A tryptophan in a loop near the amino terminus was the most distinctive residue of this site, presenting a broad aromatic surface with phenylalanines to one side and acidic residues to the other. The target was an N-acetyltransferase domain-containing protein from Novosphingobium, and the starting design was a helical minibinder of 65 residues. All structures and binding effects described here were predicted by computation, and only experiments could confirm them.

Target sequence: MFIRSERLFLRPAWPEDRAELHDLTHDEAIAHDWTVMPQALRHPRFVITRPDLHGAEGGAPMIGTVGFTDCDRADCGGPDSQGDAELGIWIASGHRSRGYATEAARAALTLARTLGHCRVLASQFVDSPASARVLSRLGFIPAGPARLRHSAAQGRFGMVVPHALVLCPPVSGPADPADPAMLRRAA

Starting binder sequence: MSRLQKDQLDFLKYKVKKLVKEKGKTYEEAYDMVKERVESYFGSLSEESKEVFKELLKILEEEFQ

Modelled complex:
């Protein structure tokens, strides 16, 4: 699946992207899962690219990742979270503070609603005020107390606050439809 | 061509070029590999999406011939 937002092109990782993705994220689990593991149709994973920025070889540079994982085995939402997707967002340090995380996540969440997800979970790392702001802008609400969670990228535990977003709320006012450009699917 | 379709085409062009430069493939071999990868998704695509990718692959083939 492919998504074009205002500034971003979201695409699946291909097996050939593994080295570049590893260099970008410094996260072996992301590089492996996104290039080697089968893509679940209801839990898409994207590389975030800037198509208006061309490298010397003409490719749109990778600037981050956004995607969903199955919450069945993650301690991300409490005892009643089985079957929910967890949103993960990461932007490379040279590209932060430009609204890319929020833009990419809105595009991914619009797709998640189309795929039939009613609730999406996220983890807010307590040492990251920027992640709290991004989740707040997206409409996520804290869903429990802070708890310890393993960070594969750092090989240690960090404290996170679980968050949730309801995607199929009751109709109770003016709808704020997703950006039309973010709803297009091209195979 | 929409912005999305232009980005998709540019992505496919980039993958062909990368296979040639970094993996030592000929352009014909690289095109065939990219085409096979795209076609592996057809079973899960709408008819509209399949038609878009068939056109993109045709454009891609002409670019490298």
């Amino acid at each position: 699946m492919f998504i074009r937002s205002e500034r971003l092109f979201l695409r699946p990782a291909w097996p050939e992207d593994r080295a570049e993705l590893h260099d970008l994220t410094h996260d072996e689990a992301i590089a492996h899962d996104w290039t080697v593991m089968p893509q679940a149709l209801r839990h898409p994973r994207f590389v975030i690219t800037r198509p208006d920025l061309h490298g010397a070889e003409g490719g749109a540079p990778m600037i981050g990742t956004v995607g969903f994982t199955d919450c069945d085995r993650a301690d991300c939402g409490g005892p009643d979270s089985q079957g929910d997707a967890e949103l993960g967002i990461w932007i490379a340090s040279g590209h932060r503070s430009r609204g890319y995380a929020t833009e990419a996540a809105r595009a991914a969440l619009t797709l998640a609603r189309t795929l039939g997800h009613c609730r999406v979970l996220a983890s807010q790392f307590v040492d990251s005020p920027a992640s709290a702001r991004v989740l707040s802008r997206l409409g996520f609400i804290p869903a429990g107390p802070a708890r310890l969670r393993h960070s594969a990228a750092q090989g240690r535990f960090g404290m996170v606050v679980p968050h949730a977003l309801v995607l199929c709320p009751p109709v109770s006012g003016p709808a704020d439809p997703a950006d039309p450009a973010m709803l297009r699917r091209a195979a | 061509m929409s912005r999305l379709q232009k980005d998709q085409l540019d992505f496919l062009k980039y993958k062909v070029k990368k296979l040639v430069k970094e993996k030592g493939k000929t352009y014909e071999e690289a095109y065939d590999m990219v085409k096979e990868r795209v076609e592996s998704y057809f079973g899960s695509l709408s008819e509209e999406s399949k038609e878009v990718f068939k056109e993109l692959l045709k454009i891609l083939e002409e670019e490298f011939q």

In the starting model, the binder's first helix made most of the contacts. Its Leu4, Gln8 and Phe11 lay against target Phe2 and Phe9, and its Asp7 formed a salt bridge with target Arg4. Binder Phe11, Leu12 and Lys15 gathered around the tryptophan, Trp14, together with Val34, Arg37 and Val38 from the second helix. Binder Lys15, Lys18, Lys21 and Arg37 paired with target Asp17, Glu20, Glu57 and Glu16, respectively. This design served as the first running best.

## Variant 1: position 19

The replacement L19I was computed to be favorable. In the binder's first helix, Leu19 had only grazed target Glu16, whereas Ile19 packed against it, and binder Lys23 gained a salt bridge to the same glutamate. Isoleucine branches closer to the backbone than leucine, which may have placed its bulk better against the nonpolar stem of Glu16. The variant became the running best.

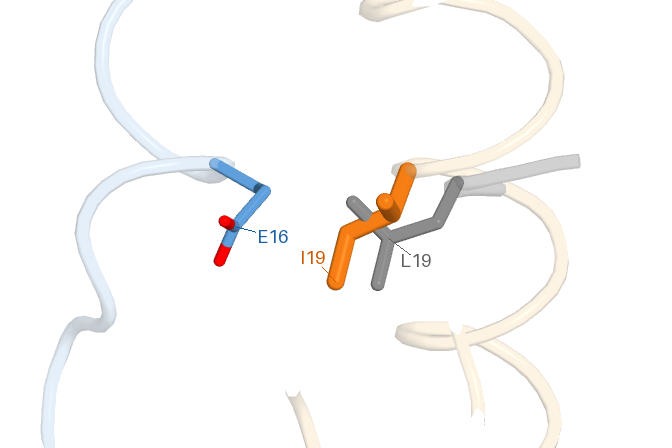
L19I beside target Glu16, with the old side chain in gray, the new one in orange and the target in blue. Throughout, dashed lines are the polar contacts of just the one model drawn; the text counts only contacts that most of the models share.

## Variant 2: positions 14 and 22

Together, Y14T and E22K were computed to be roughly neutral. Binder Tyr14 had rested on Gly59 in a target loop, but the smaller threonine found no lasting partner. Position 22, also in the first helix, made no persistent contact with either charge. The binder adopted a different pose, which made the individual effects hard to interpret, and neither replacement was kept.

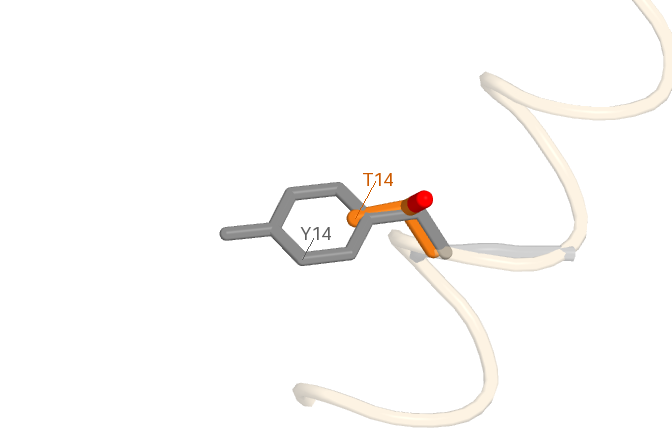
Y14T, with the old binder superimposed on the new pose and no target residue near enough to be drawn.

## Variant 3: position 4

L4H was computed to be strongly unfavorable. Near the start of the first helix, Leu4 had packed against target Phe2, Ile3, Arg4 and Phe9. Histidine touched the same residues, so the contacts alone did not explain the result. Its polar, flat ring was plausibly a poor substitute for leucine on this largely hydrophobic patch. Leu4 was retained.

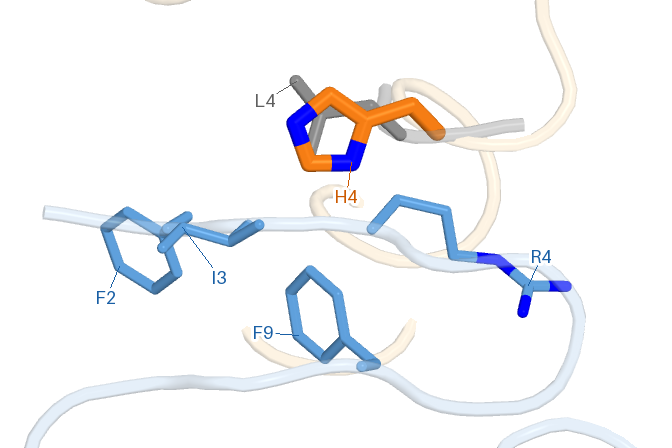
L4H among target Phe2, Ile3, Arg4 and Phe9.

## Variant 4: positions 3 and 12

Combining R3M with L12K was computed to be highly unfavorable, and the binder could no longer be placed reliably. Binder Arg3 had lain against target Arg4, despite their like charges, and hydrogen-bonded to the backbone of target Glu6. Binder Leu12 had packed on Trp14. Methionine lacks arginine's side-chain hydrogen-bond donors, while lysine would bring a charge into a nonpolar contact. Either could have been responsible, and both were discarded.

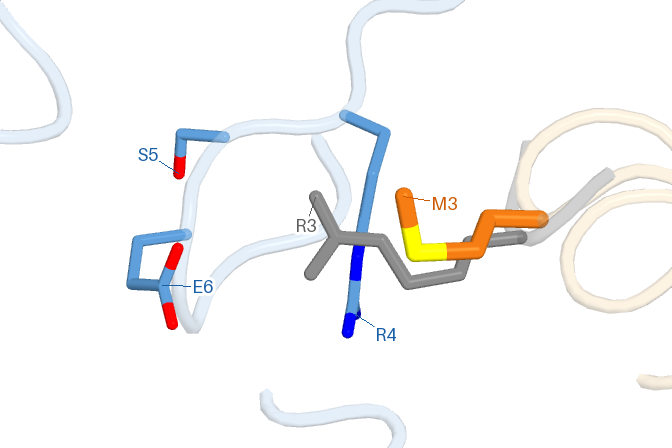
R3M near target Arg4, Ser5 and Glu6, with the variant superimposed on the earlier pose.

## Variant 5: positions 14 and 53

The pair Y14S and F53M was computed to be favorable. Where Tyr14 had packed on target Gly59, serine only brushed Glu57 and Gly59. In the third helix, Met53 likewise touched target Phe2 more lightly than Phe53 had. Binder Lys18 and Lys23 also lost their salt bridges to Glu20 and Glu16, and binder Asp7 stopped packing against Arg4, although their salt bridge remained.

These thinner contacts did not account for the gain, and neither replacement could be credited separately. The result did suggest that aromatic rings were dispensable at both positions. This variant became the running best.

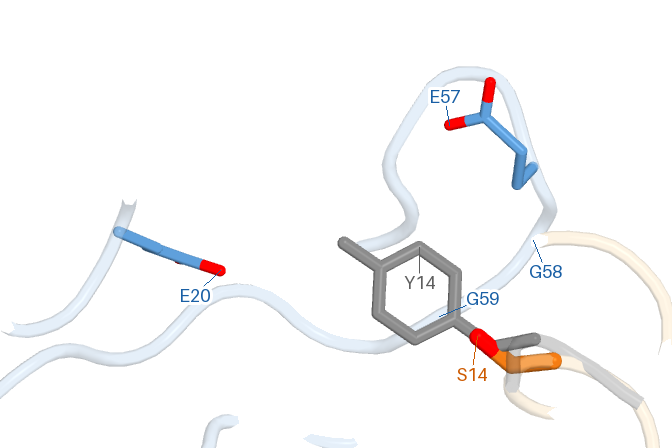
Y14S with target Glu20, Glu57, Gly58 and Gly59.

## Variant 6: positions 4 and 7

With L4I and D7H, the change was computed to be strongly unfavorable. Binder Leu4 had covered target Phe2, Arg4 and Phe9, while Asp7, a helical turn away, had paired with Arg4 and packed against Phe9 and Pro51. In the variant the binder shifted to another pose, with Ile4 just reaching target Pro79 and His7 just reaching Asp75. Losing the negative charge opposite Arg4, reshaping the leucine, or both may have undone this end of the interface. The running best stood.

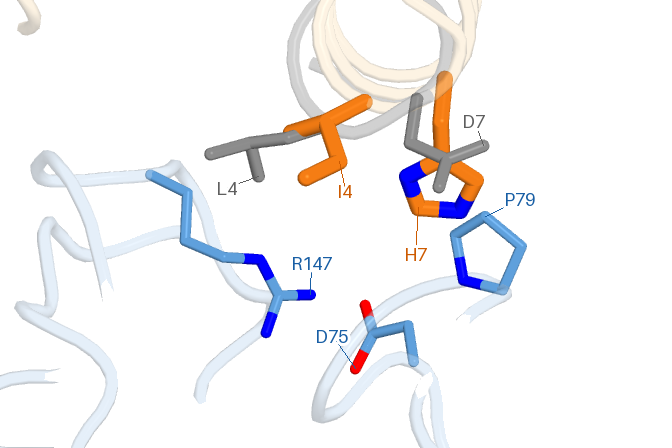
L4I and D7H with target Asp75, Pro79 and Arg147, the old binder being superimposed on the new pose.

## Variant 7: positions 12 and 15

L12F and K15S were jointly computed to be favorable. Binder Leu12 by then made only slight contact with Trp14, whereas Phe12 reached both Trp14 and Phe2 of the target. Binder Lys15 had packed on Trp14 and paired with Asp17, but it also sat near the positive charge of target Arg11. Serine preserved the tryptophan contact without that charge.

Binder Lys18 took up a salt bridge to Asp17 while losing a hydrogen bond to the Glu16 backbone. Binder Tyr41 and Met53 now packed on Phe2, although Phe11 lost its contact with Phe9. Fuller aromatic packing and relief of repulsion were both plausible explanations, and the two replacements entered the running best together.

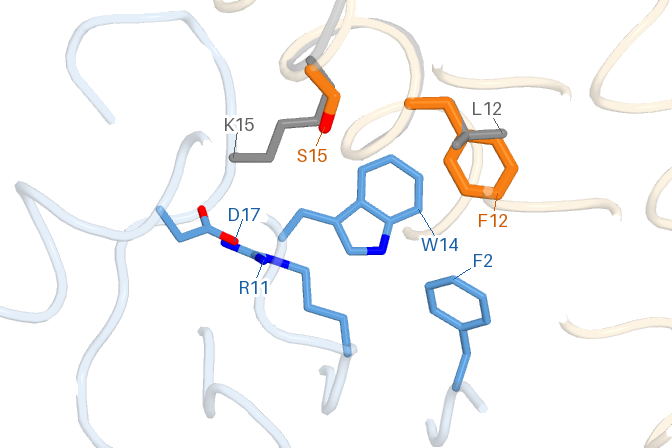
K15S and L12F with target Phe2, Arg11, Trp14 and Asp17.

## Variant 8: positions 3 and 23

R3V with K23E was computed to be very unfavorable, leaving no dependable model of the complex. Valine could not reproduce the side-chain reach or hydrogen bonding of binder Arg3, which had contacted target Arg4 and the Glu6 backbone. Binder Lys23 had only skimmed target Glu16, though reversing its charge could have introduced repulsion. Neither replacement was adopted.

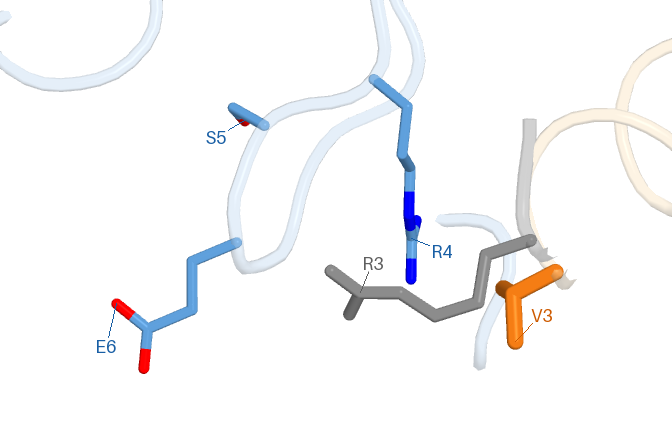
R3V beside target Arg4, Ser5 and Glu6, with the variant overlaid on the earlier pose.

## Variant 9: positions 3 and 18

The variant carrying R3A and K18E was computed to be strongly unfavorable, and its position on the target was uncertain. Alanine removed the long side chain that had reached toward target Glu6. Binder Lys18 had formed salt bridges with target Asp17 and Glu20 and packed against Glu16 and Glu57, so a glutamate there would have faced a cluster of like charges. The two effects could not be separated, and the running best was unchanged.

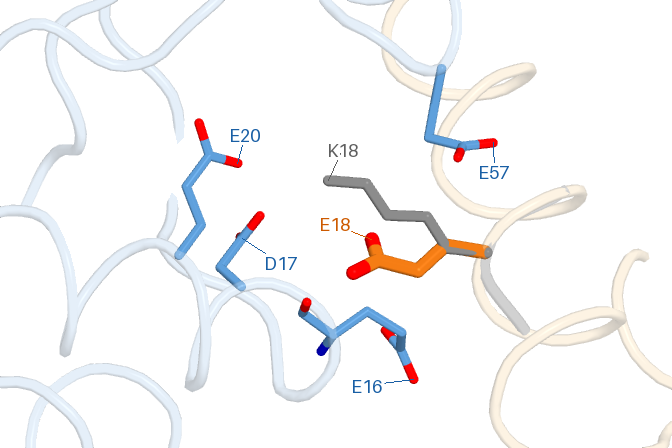
K18E among target Glu16, Asp17, Glu20 and Glu57, with the variant placed in the earlier pose.

## Variant 10: positions 19 and 37

Introducing I19V and R37V was computed to be highly unfavorable, with no credible pose emerging. Both original residues had engaged target Glu16, Ile19 by packing and Arg37 through a salt bridge. From the second helix, Arg37 had also lain against target Trp14, Pro15 and Met37. The shorter, uncharged valines probably could not maintain these interactions, and the variant was dropped.

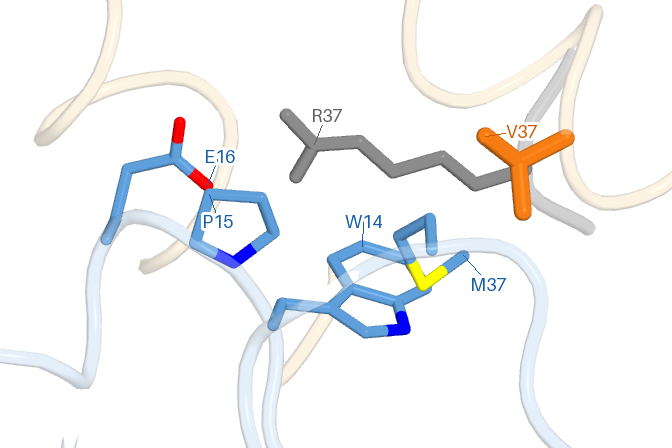
R37V near target Trp14, Pro15, Glu16 and Met37, with the variant superimposed on the earlier pose.

## Variant 11: positions 12 and 37

F12L combined with R37Q was computed to be strongly unfavorable. The binder left its earlier contacts around Trp14 for another surface, where Leu12 packed on target Leu148, and Gln37 lay against Arg156 and Phe157 and hydrogen-bonded to the latter's backbone. Earlier designs had occupied the original site with Leu12, so suspicion fell more on glutamine, which cannot form a salt bridge with Glu16. This remained an inference, and both Phe12 and Arg37 were retained.

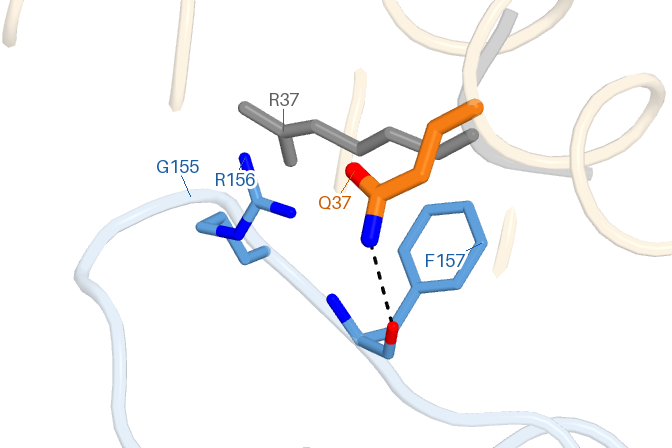
R37Q with target Gly155, Arg156 and Phe157, the old binder being overlaid on the new pose.

## Variant 12: positions 23 and 38

The combination of K23E and V38I was computed to be about neutral. Binder Glu23 brought a like charge near target Glu16, which lysine had scarcely contacted. In the second helix, Ile38 touched Trp14 less than the smaller valine had, and binder Tyr41 lost its packing on target Pro12. Tolerance of K23E here pointed toward R3V as the likelier cause of the loss in variant 8. The running best stayed in place.

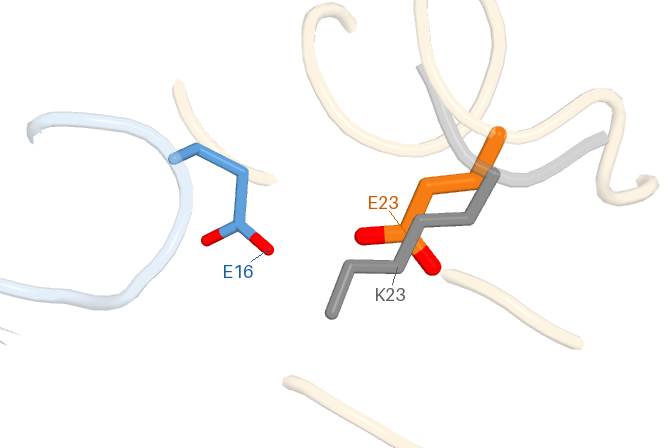
K23E beside target Glu16.

## Variant 13: position 34

On its own, V34P was computed to be very unfavorable, and no reliable binding mode was found. Binder Val34 had packed against target Trp14. Proline lacks the backbone amide hydrogen needed within a helix, so it may have distorted the second helix and displaced Arg37 and Val38 as well. Valine was kept.

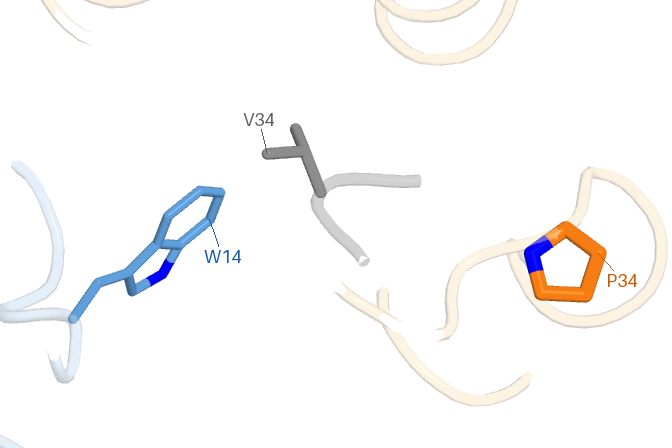
V34P next to target Trp14, with the variant overlaid on the earlier pose.

## Variant 14: position 18

The single replacement K18L was computed to be strongly unfavorable, leaving the pose unresolved. Leucine could offer nonpolar packing against target Glu16 and Glu57, but could not replace the lysine's salt bridges to Asp17 and Glu20. Consistent with variant 9, this suggested that the acidic cluster called for a positive charge. Lys18 remained.

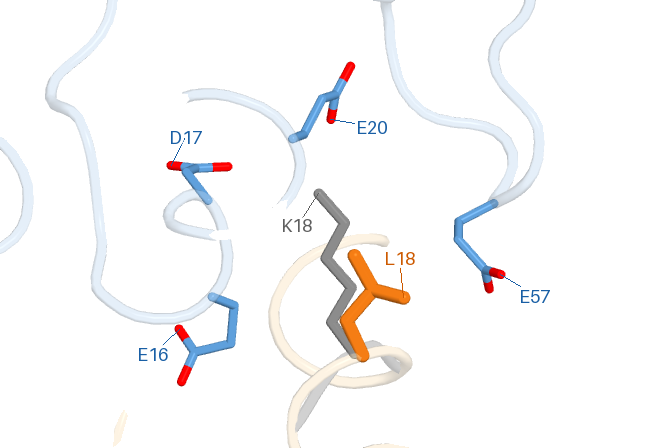
K18L among target Glu16, Asp17, Glu20 and Glu57, with the variant placed in the earlier pose.

## Variant 15: position 8

Q8H was computed to be unfavorable. Like glutamine, histidine packed on target Phe2 and Phe9, but binder Leu4 and Met53 both lost contact with Phe2, even as Asp7 regained packing against Arg4. The rigid ring may have disturbed the fit of its neighbors around Phe2. It was not carried forward.

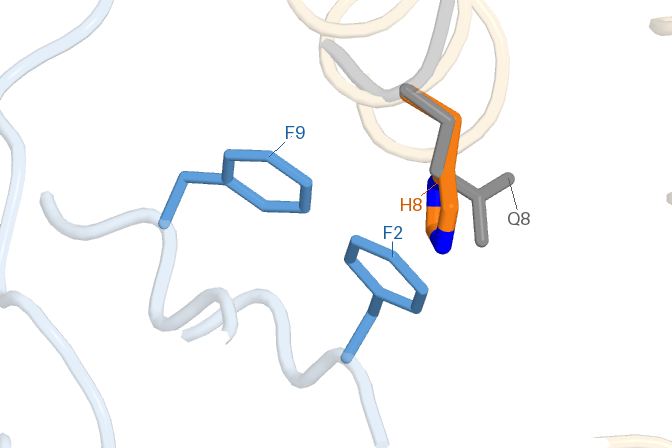
Q8H against target Phe2 and Phe9.

## The final design

The best design overall was variant 7, carrying L12F, Y14S, K15S, L19I and F53M. It was computed to be far more favorable than the starting design, and its interface was predicted with confidence.

Final binder sequence: MSRLQKDQLDFFKSSVKKIVKEKGKTYEEAYDMVKERVESYFGSLSEESKEVMKELLKILEEEFQ

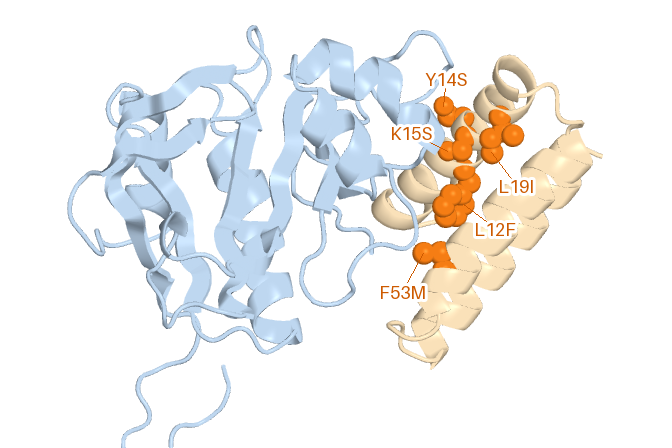
The final complex, with the target in pale blue, the binder in pale orange and side chains that differ from the start as orange spheres.

The predictions favored close packing around the target's aromatic residues. Binder Phe11, Phe12 and Tyr41 linked Phe2 with Trp14, while the small Ser15, Val34 and Val38 lined the tryptophan. Against Phe2 and Phe9, nonpolar leucine at position 4 and flexible glutamine at position 8 were each preferred to histidine.

At the acidic end, the predictions favored positively charged Lys18 facing Asp17 and Glu20, with Ile19 packing on Glu16. They also supported keeping Arg37 opposite Glu16, Asp7 opposite Arg4 and Arg3 at the Glu6 backbone, although these were only changed alongside other positions. Binder positions 14, 22, 23 and 53 appeared more tolerant. The changes to avoid, by these predictions, were histidine at position 4 or 8, proline at position 34, and removal of the charged side chains at positions 3, 7, 37 and, most clearly, 18.